# Fitting a nanobody to an acyl carrier protein

The surface this nanobody covers lies along one helix of an acyl carrier protein from Alphaproteobacteria and extends over a neighbouring loop and a short helical stretch. It mixes hydrophobic, small polar and charged side chains.

Target sequence: MLGKISEIIVDVLDLDDLSPESITRETTADDVEGWDSLQHVRILTSIERSFGFRFASDEIAELRDVGELVDRVATKIA

Starting nanobody: QVQLQESGGGLVQAGGSLRLSCAASGSLSESLPVGWYRQAPGKQREFVAISYRTFRDAAGSVKGRFTISRDNAKNTVYLQMNSLEPEDTAVYYCNVEGPAADYWGQGTQVTVSA

Computed backbone of the complex, before any changes:
């Protein structure tokens, strides 16, 4: 789960020096250059499309790190 | 398909305010991101603000001055621009990010005089 979500994040951000392996459950948007509000929305919509579900509105604002994102996705598709 | 029409642009003095509107003539789902971008002469188009469901935020250069909002009843998205500076002069574009393609309006000119 972490691996696939990390690939989506890297693909959306499209950064030269960022690899999926560098993303951990503790990684936050502030830790990653280029992960601004626009890219945050694009990451979330890409995840929704890839896994076939929709985040609730309160879920979008409350994600603090990649670990919470991974856990939320796992819950949605379970 | 969605057709977008921006309005509300014009000439304003520095320190003034404007409210831009983006009306959608087709079906606009709340599940689609809607944003504002701008392009000044000789510059690349840049991100201004994004709205997705209840999430809203603006680019750092305009944060605290520009606010995006939605009116669900009118199928319209707004950009409230306060404390305008001459550097905000640009054509402002509305954008909807669809699953297959993005939709853009034709733009509205905002000119801020000193």
């Amino acid at each position: 789960m972490l691996g696939k979500i990390s690939e989506i994040i890297v693909d959306v951000l499209d950064l030269d020096d960022l690899s999926p392996e560098s993303i951990t459950r503790e990684t936050t948007a502030d830790d990653v250059e280029g992960w601004d509000s626009l890219q945050h929305v694009r990451i979330l919509t890409s995840i929704e499309r890839s896994f076939g579900f929709r985040f609730a509105s309160d879920e979008i604002a409350e994600l603090r790190d990649v670990g919470e994102l991974v856990d939320r996705v796992a819950t949605k598709i379970a | 398909q969605v057709q977008l029409q921006e309005s509300g642009g014009g000439l304003v003095q520095a320190g003034g305010s404007l409210r831009l509107s983006c009306a959608a003539s087709g079906s606009l789902s709340e599940s689609l991101p809607v944003g504002w971008y701008r392009q000044a002469p000789g510059k690349q188009r840049e991100f201004v603000a994004i709205s997705y469901r209840t999430f809203r935020d603006a680019a750092g250069s305009v944060k605290g001055r520009f606010t995006i909002s939605r009116d669900n009843a009118k199928n319209t998205v707004y950009l409230q621009m306060n404390s305008l500076e001459p550097e905000d002069t640009a054509v402002y574009y509305c954008n909807v990010e669809g699953p297959a393609a993005d939709y853009w309006g034709q733009g509205t000119q905002v000119t801020v005089s000193a």

All structures here are modelled, and every effect on binding is predicted from them, not measured. Each step mutates the working design, the best nanobody so far. Numbering runs sequentially along each chain, with no antibody scheme. Target residues are marked as such, and all others belong to the binder.

## Step 1: Y52W + R53L

Problem: What happens when two neighbours in the CDR2 loop become more hydrophobic?

Solution: Y52W + R53L ranks better and becomes the working design. Y52 touches target V41, T45 and I60 and hydrogen-bonds to target E48. Tryptophan trades that bond for contact with target L44 and F55.

R53 forms a salt bridge with target E48 and a hydrogen bond to the target F55 backbone, but sits near the positive target R54. Leucine drops these interactions and rests against target F55, S57 and I60. The patch seems to prefer nonpolar packing, though this step cannot divide the credit.

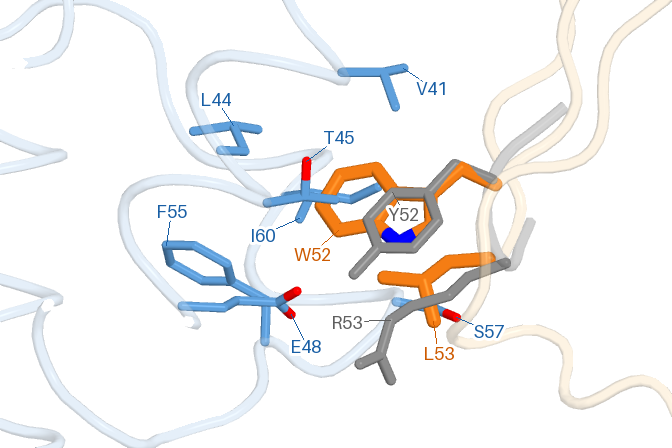
Y52W + R53L beside target V41, L44, T45, E48, F55, S57 and I60, with old side chains gray, new ones orange and target residues blue. Throughout, dashed lines are the polar contacts of just the one model drawn; some don't hold up in repeat predictions, and the text doesn't count them.

## Step 2: S31Q + F55K

Problem: How does a longer polar residue in CDR1 fare alongside a lysine in CDR2?

Solution: S31Q + F55K ranks worse. Glutamine still touches target R54 but loses serine's hydrogen bond to it. Lysine meets target S37 and V41, as the binder's F55 does, but puts a charge beside a hydrophobic side chain. Either mutation could be responsible.

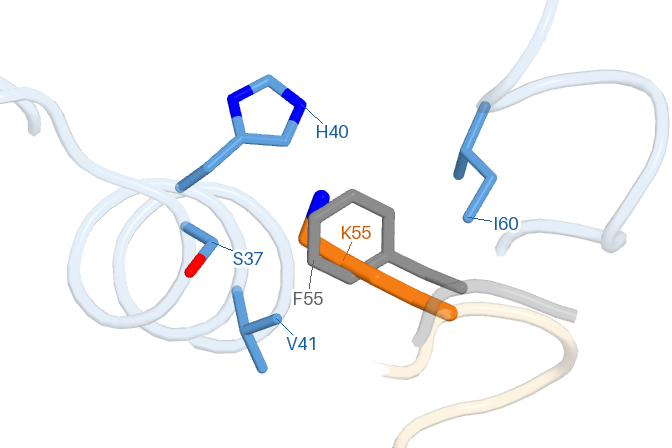
F55K with target S37, H40, V41 and I60.

## Step 3: P99M

Problem: What does a flexible methionine do in place of a CDR3 proline?

Solution: With P99M, the design ranks worse. Proline only grazes target R49, whereas methionine reaches target R54. D102 gains a salt bridge to target R49, but P33 loses contact with target V41, and T54 with target S57. Those losses may outweigh the gains.

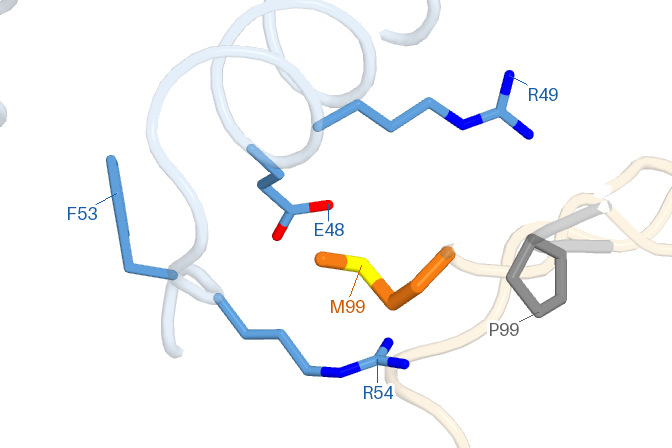
P99M near target E48, R49, F53 and R54.

## Step 4: L53M + D57K

Problem: How does CDR2 respond to a hydrophobic swap plus a charge reversal?

Solution: L53M + D57K ranks far worse. In the working design, L53 lies against target F55, S57 and I60, and D57 hydrogen-bonds to target S37. The mutant cannot be placed reliably on the target, so there are no new contacts to explain the drop.

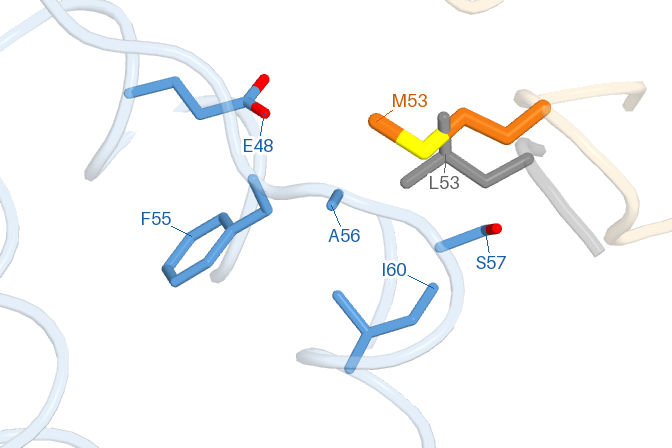
L53M with target E48, F55, A56, S57 and I60.

## Step 5: S31V

Problem: What if the CDR1 serine alone changes, this time to valine?

Solution: S31V ranks about the same, and the working design keeps serine. Valine loses the hydrogen bond to target R54 and only brushes that residue. The bond therefore looks dispensable, which casts suspicion on F55K in step 2.

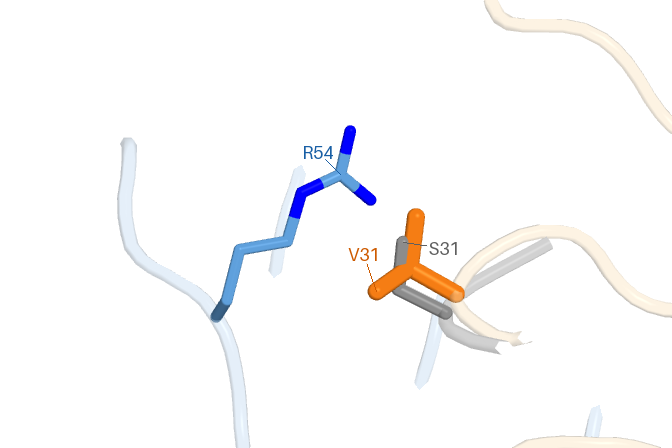
S31V beside target R54.

## Step 6: L53G

Problem: What follows from removing the side chain at CDR2 position 53?

Solution: L53G ranks worse. Leucine covers target F55, S57 and I60, while glycine scarcely reaches target S57, and T54 stops packing there too. New contacts elsewhere, including a salt bridge from D102 to target R49, apparently cannot make up for the uncovered hydrophobic surface.

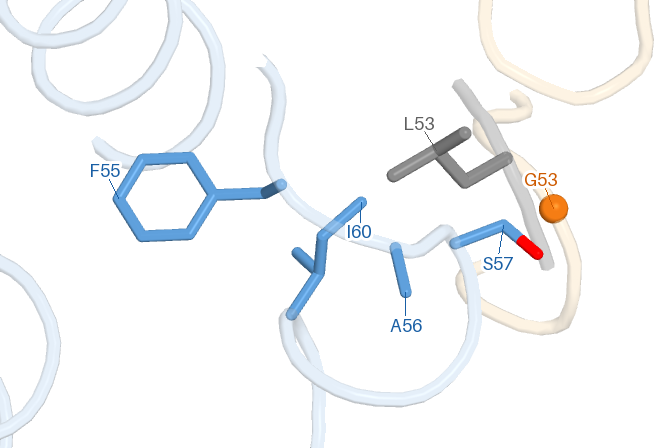
L53G with target F55, A56, S57 and I60.

## Step 7: G98N

Problem: How does the design fare when a CDR3 glycine becomes asparagine?

Solution: G98N ranks better and is carried forward. Neither residue holds a steady contact with the target, so direct contacts do not explain the gain. Elsewhere, T54 gains a backbone hydrogen bond to target S57, and E97 meets target L38. Replacing a flexible glycine may change how the binder sits.

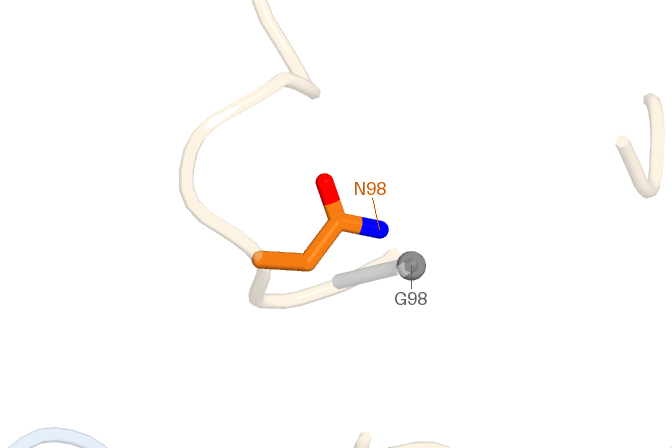
G98N, with the old binder laid onto the new pose and no target residue close enough to draw.

## Step 8: P33L + L53R

Problem: What comes of placing leucine in CDR1 while returning arginine to CDR2?

Solution: Together, P33L + L53R rank far worse. Leucine 33 touches target V41, as proline does. Arginine exchanges packing against target S57 and I60 for its earlier bonds to target E48 and the target F55 backbone, again near target R54. W52 loses target F55, and T54 loses its backbone bond. This step cannot separate the two mutations' costs.

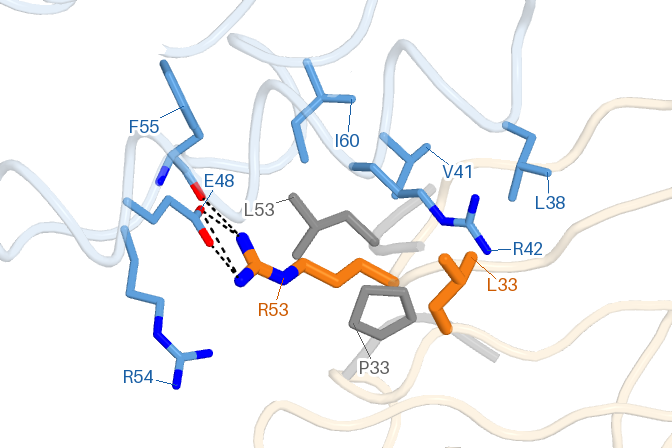
P33L + L53R among target L38, V41, R42, E48, R54, F55 and I60.

## Step 9: T54S

Problem: Does the methyl group of this CDR2 threonine matter?

Solution: T54S leaves the ranking essentially unchanged and is not kept. Serine retains the backbone hydrogen bond to target S57 but loses the packing there, while L53 picks up target F55. The methyl appears to contribute little.

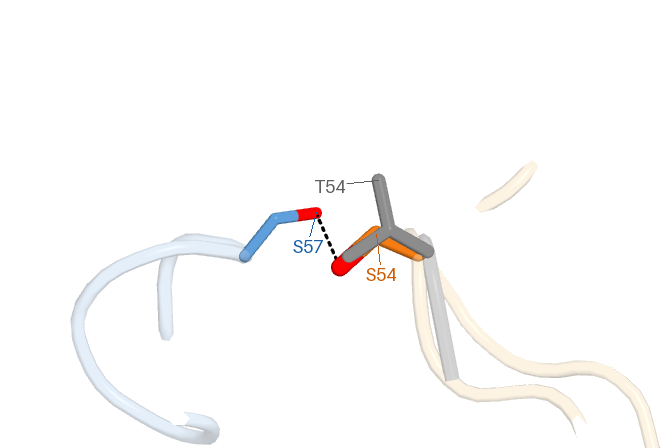
T54S beside target S57.

## Step 10: P33S

Problem: What does a small polar residue do in place of the CDR1 proline?

Solution: P33S ranks worse. Proline sits against target V41, which serine hardly reaches. Other contacts shift, with I50 gaining target L38 and E97 losing it. Proline's ring may supply both a nonpolar contact and a useful loop shape.

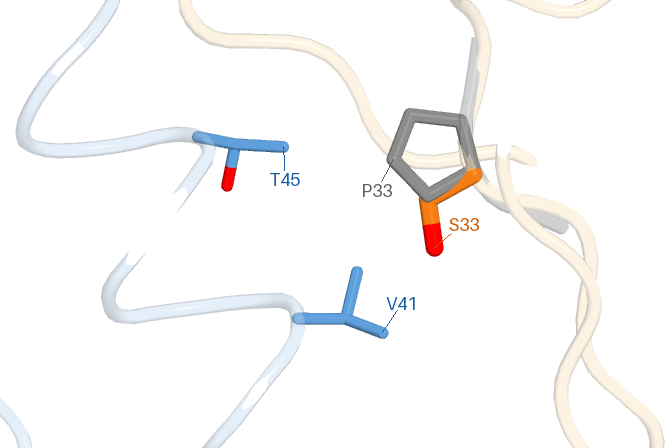
P33S with target V41 and T45.

## Step 11: W52Y

Problem: What happens if only position 52 in CDR2 returns to its starting residue?

Solution: The reversion W52Y ranks worse. Tyrosine keeps target V41, L44, T45 and I60 and recovers the hydrogen bond to target E48, but misses target F55. Tryptophan thus earns credit of its own, probably because its larger ring fills the hydrophobic patch better.

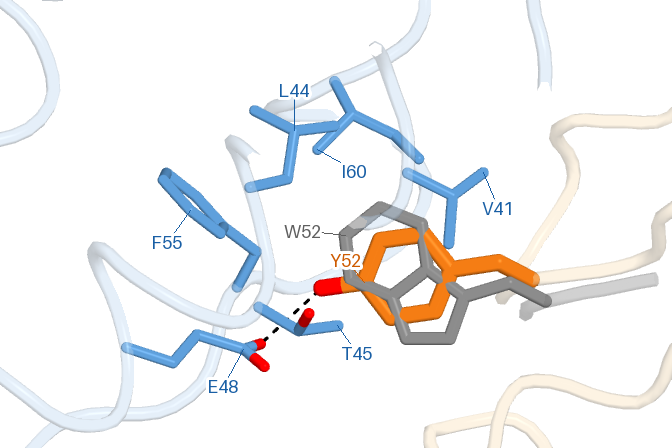
W52Y among target V41, L44, T45, E48, F55 and I60.

## Step 12: L53R

Problem: And if only position 53 returns to its starting residue?

Solution: L53R ranks worse. Arginine regains the salt bridge to target E48 but presses against the like-charged target R54 and gives up leucine's contacts with target S57 and I60. Repulsion and lost packing plausibly outweigh the bridge. The steeper fall in step 8 suggests that P33L adds its own penalty.

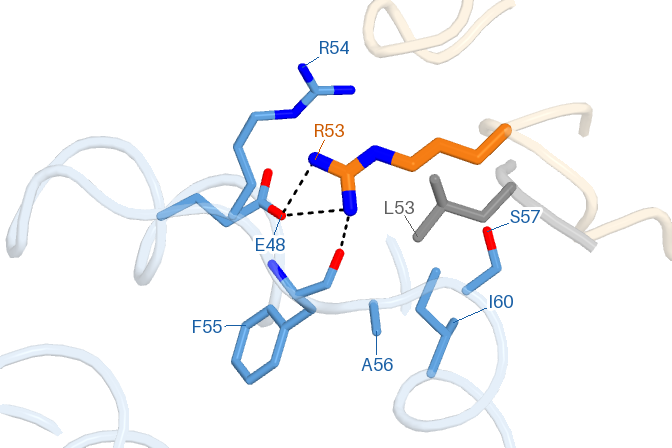
L53R with target E48, R54, F55, A56, S57 and I60.

## Step 13: P33L + I50L

Problem: How do leucines fare at CDR1 position 33 and CDR2 position 50?

Solution: P33L + I50L ranks far worse. Position 33 still touches target V41, but position 50 shifts from target S37 and V41 to target L38, and T54 loses its backbone bond. Hydrophobicity alone seems insufficient without a matching shape, although the effect of I50L is not isolated.

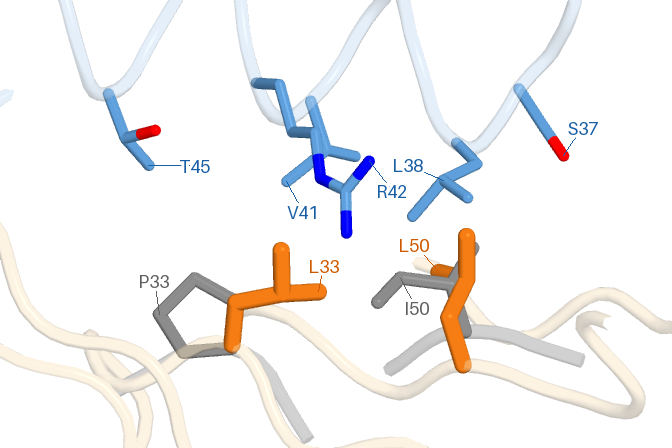
P33L + I50L near target S37, L38, V41, R42 and T45.

## Step 14: E97P

Problem: What results when a CDR3 glutamate becomes proline?

Solution: E97P ranks better and joins the working design. Glutamate touches target L38 and forms a salt bridge with target R42. Proline nestles against both and makes a backbone hydrogen bond to that arginine. N98 now also touches target R42 and bonds to its backbone. A stiffer, closer-fitting loop may be worth more than the charge pair.

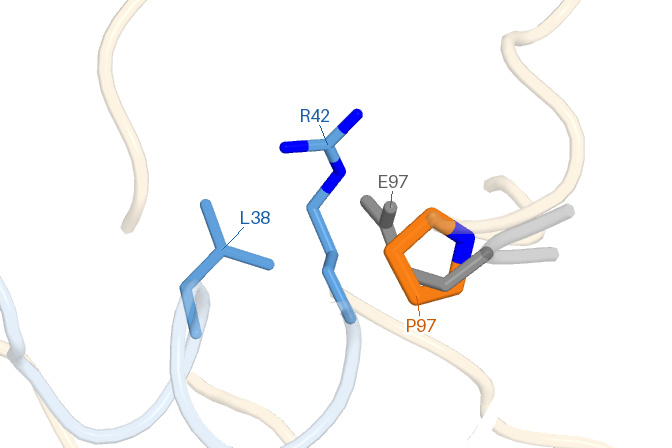
E97P beside target L38 and R42.

## Step 15: D57Y

Problem: What does an aromatic ring do in place of the CDR2 aspartate?

Solution: D57Y ranks worse. Tyrosine touches target S37 but lacks aspartate's hydrogen bond to it. I50 also loses that serine, and W52 and L53 both lose target F55. The short polar side chain may help seat the whole loop.

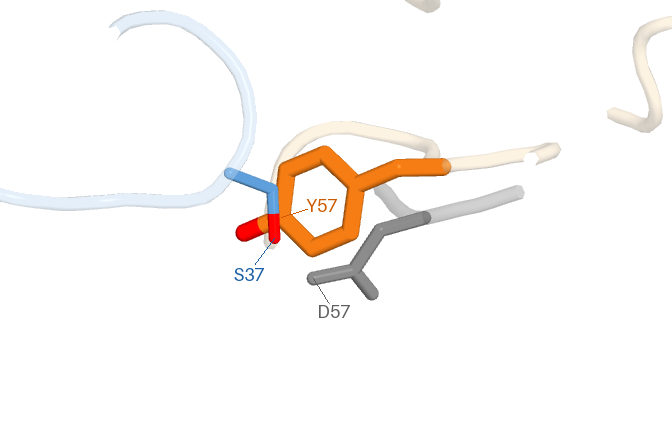
D57Y beside target S37.

## Step 16: T54S

Problem: Does serine at position 54 behave differently now that CDR3 carries P97?

Solution: T54S again ranks about the same, so threonine stays. Serine keeps the backbone bond to target S57 and replaces threonine's packing with a further hydrogen bond, while L53 gains target A56. The exchange appears even.

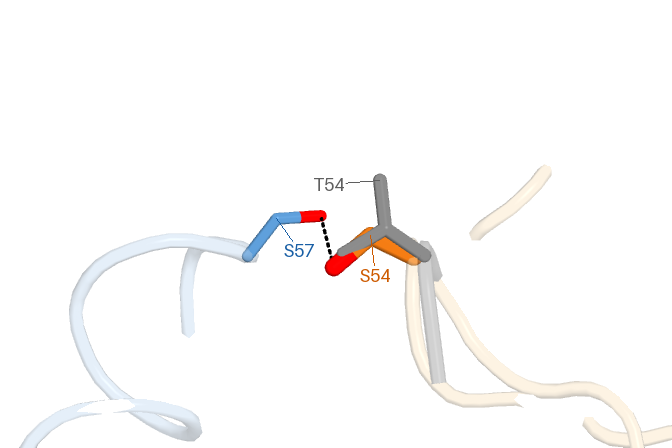
T54S with target S57.

## What this target wants from a binder

The best design is the one from step 14, carrying Y52W + R53L + E97P + G98N. It ranks far better than the start, and its interface is predicted with moderate confidence.

Final nanobody: QVQLQESGGGLVQAGGSLRLSCAASGSLSESLPVGWYRQAPGKQREFVAISWLTFRDAAGSVKGRFTISRDNAKNTVYLQMNSLEPEDTAVYYCNVPNPAADYWGQGTQVTVSA

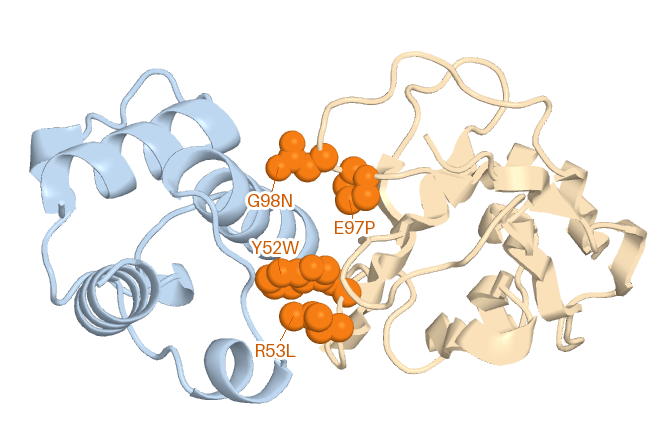
The whole final complex, with the target pale blue, the binder pale orange and side chains that differ from the start as orange spheres.

The predictions favor a hydrophobic centre in CDR2. A large aromatic W52 spans target V41, L44, T45, F55 and I60, with an aliphatic L53 beside it. P33, I50 and the binder's F55 gather around target V41, and framework F47 covers target L38.

Around that centre, they favor a short hydrogen-bonding D57 facing target S37, and either threonine or serine at position 54. In CDR3 they favor P97 and N98 against target R42, with N98 also hydrogen-bonding to target T45, S46 and R49 in the final model.

The predictions argue against arginine or glycine at position 53, tyrosine at 52 or 57, and the tested replacements of P33 and P99. F55K, I50L, L53M and D57K appear only in losing pairs, so their separate effects remain uncertain. At both positions 53 and 97, a close-fitting nonpolar residue ranks better than one that forms a salt bridge.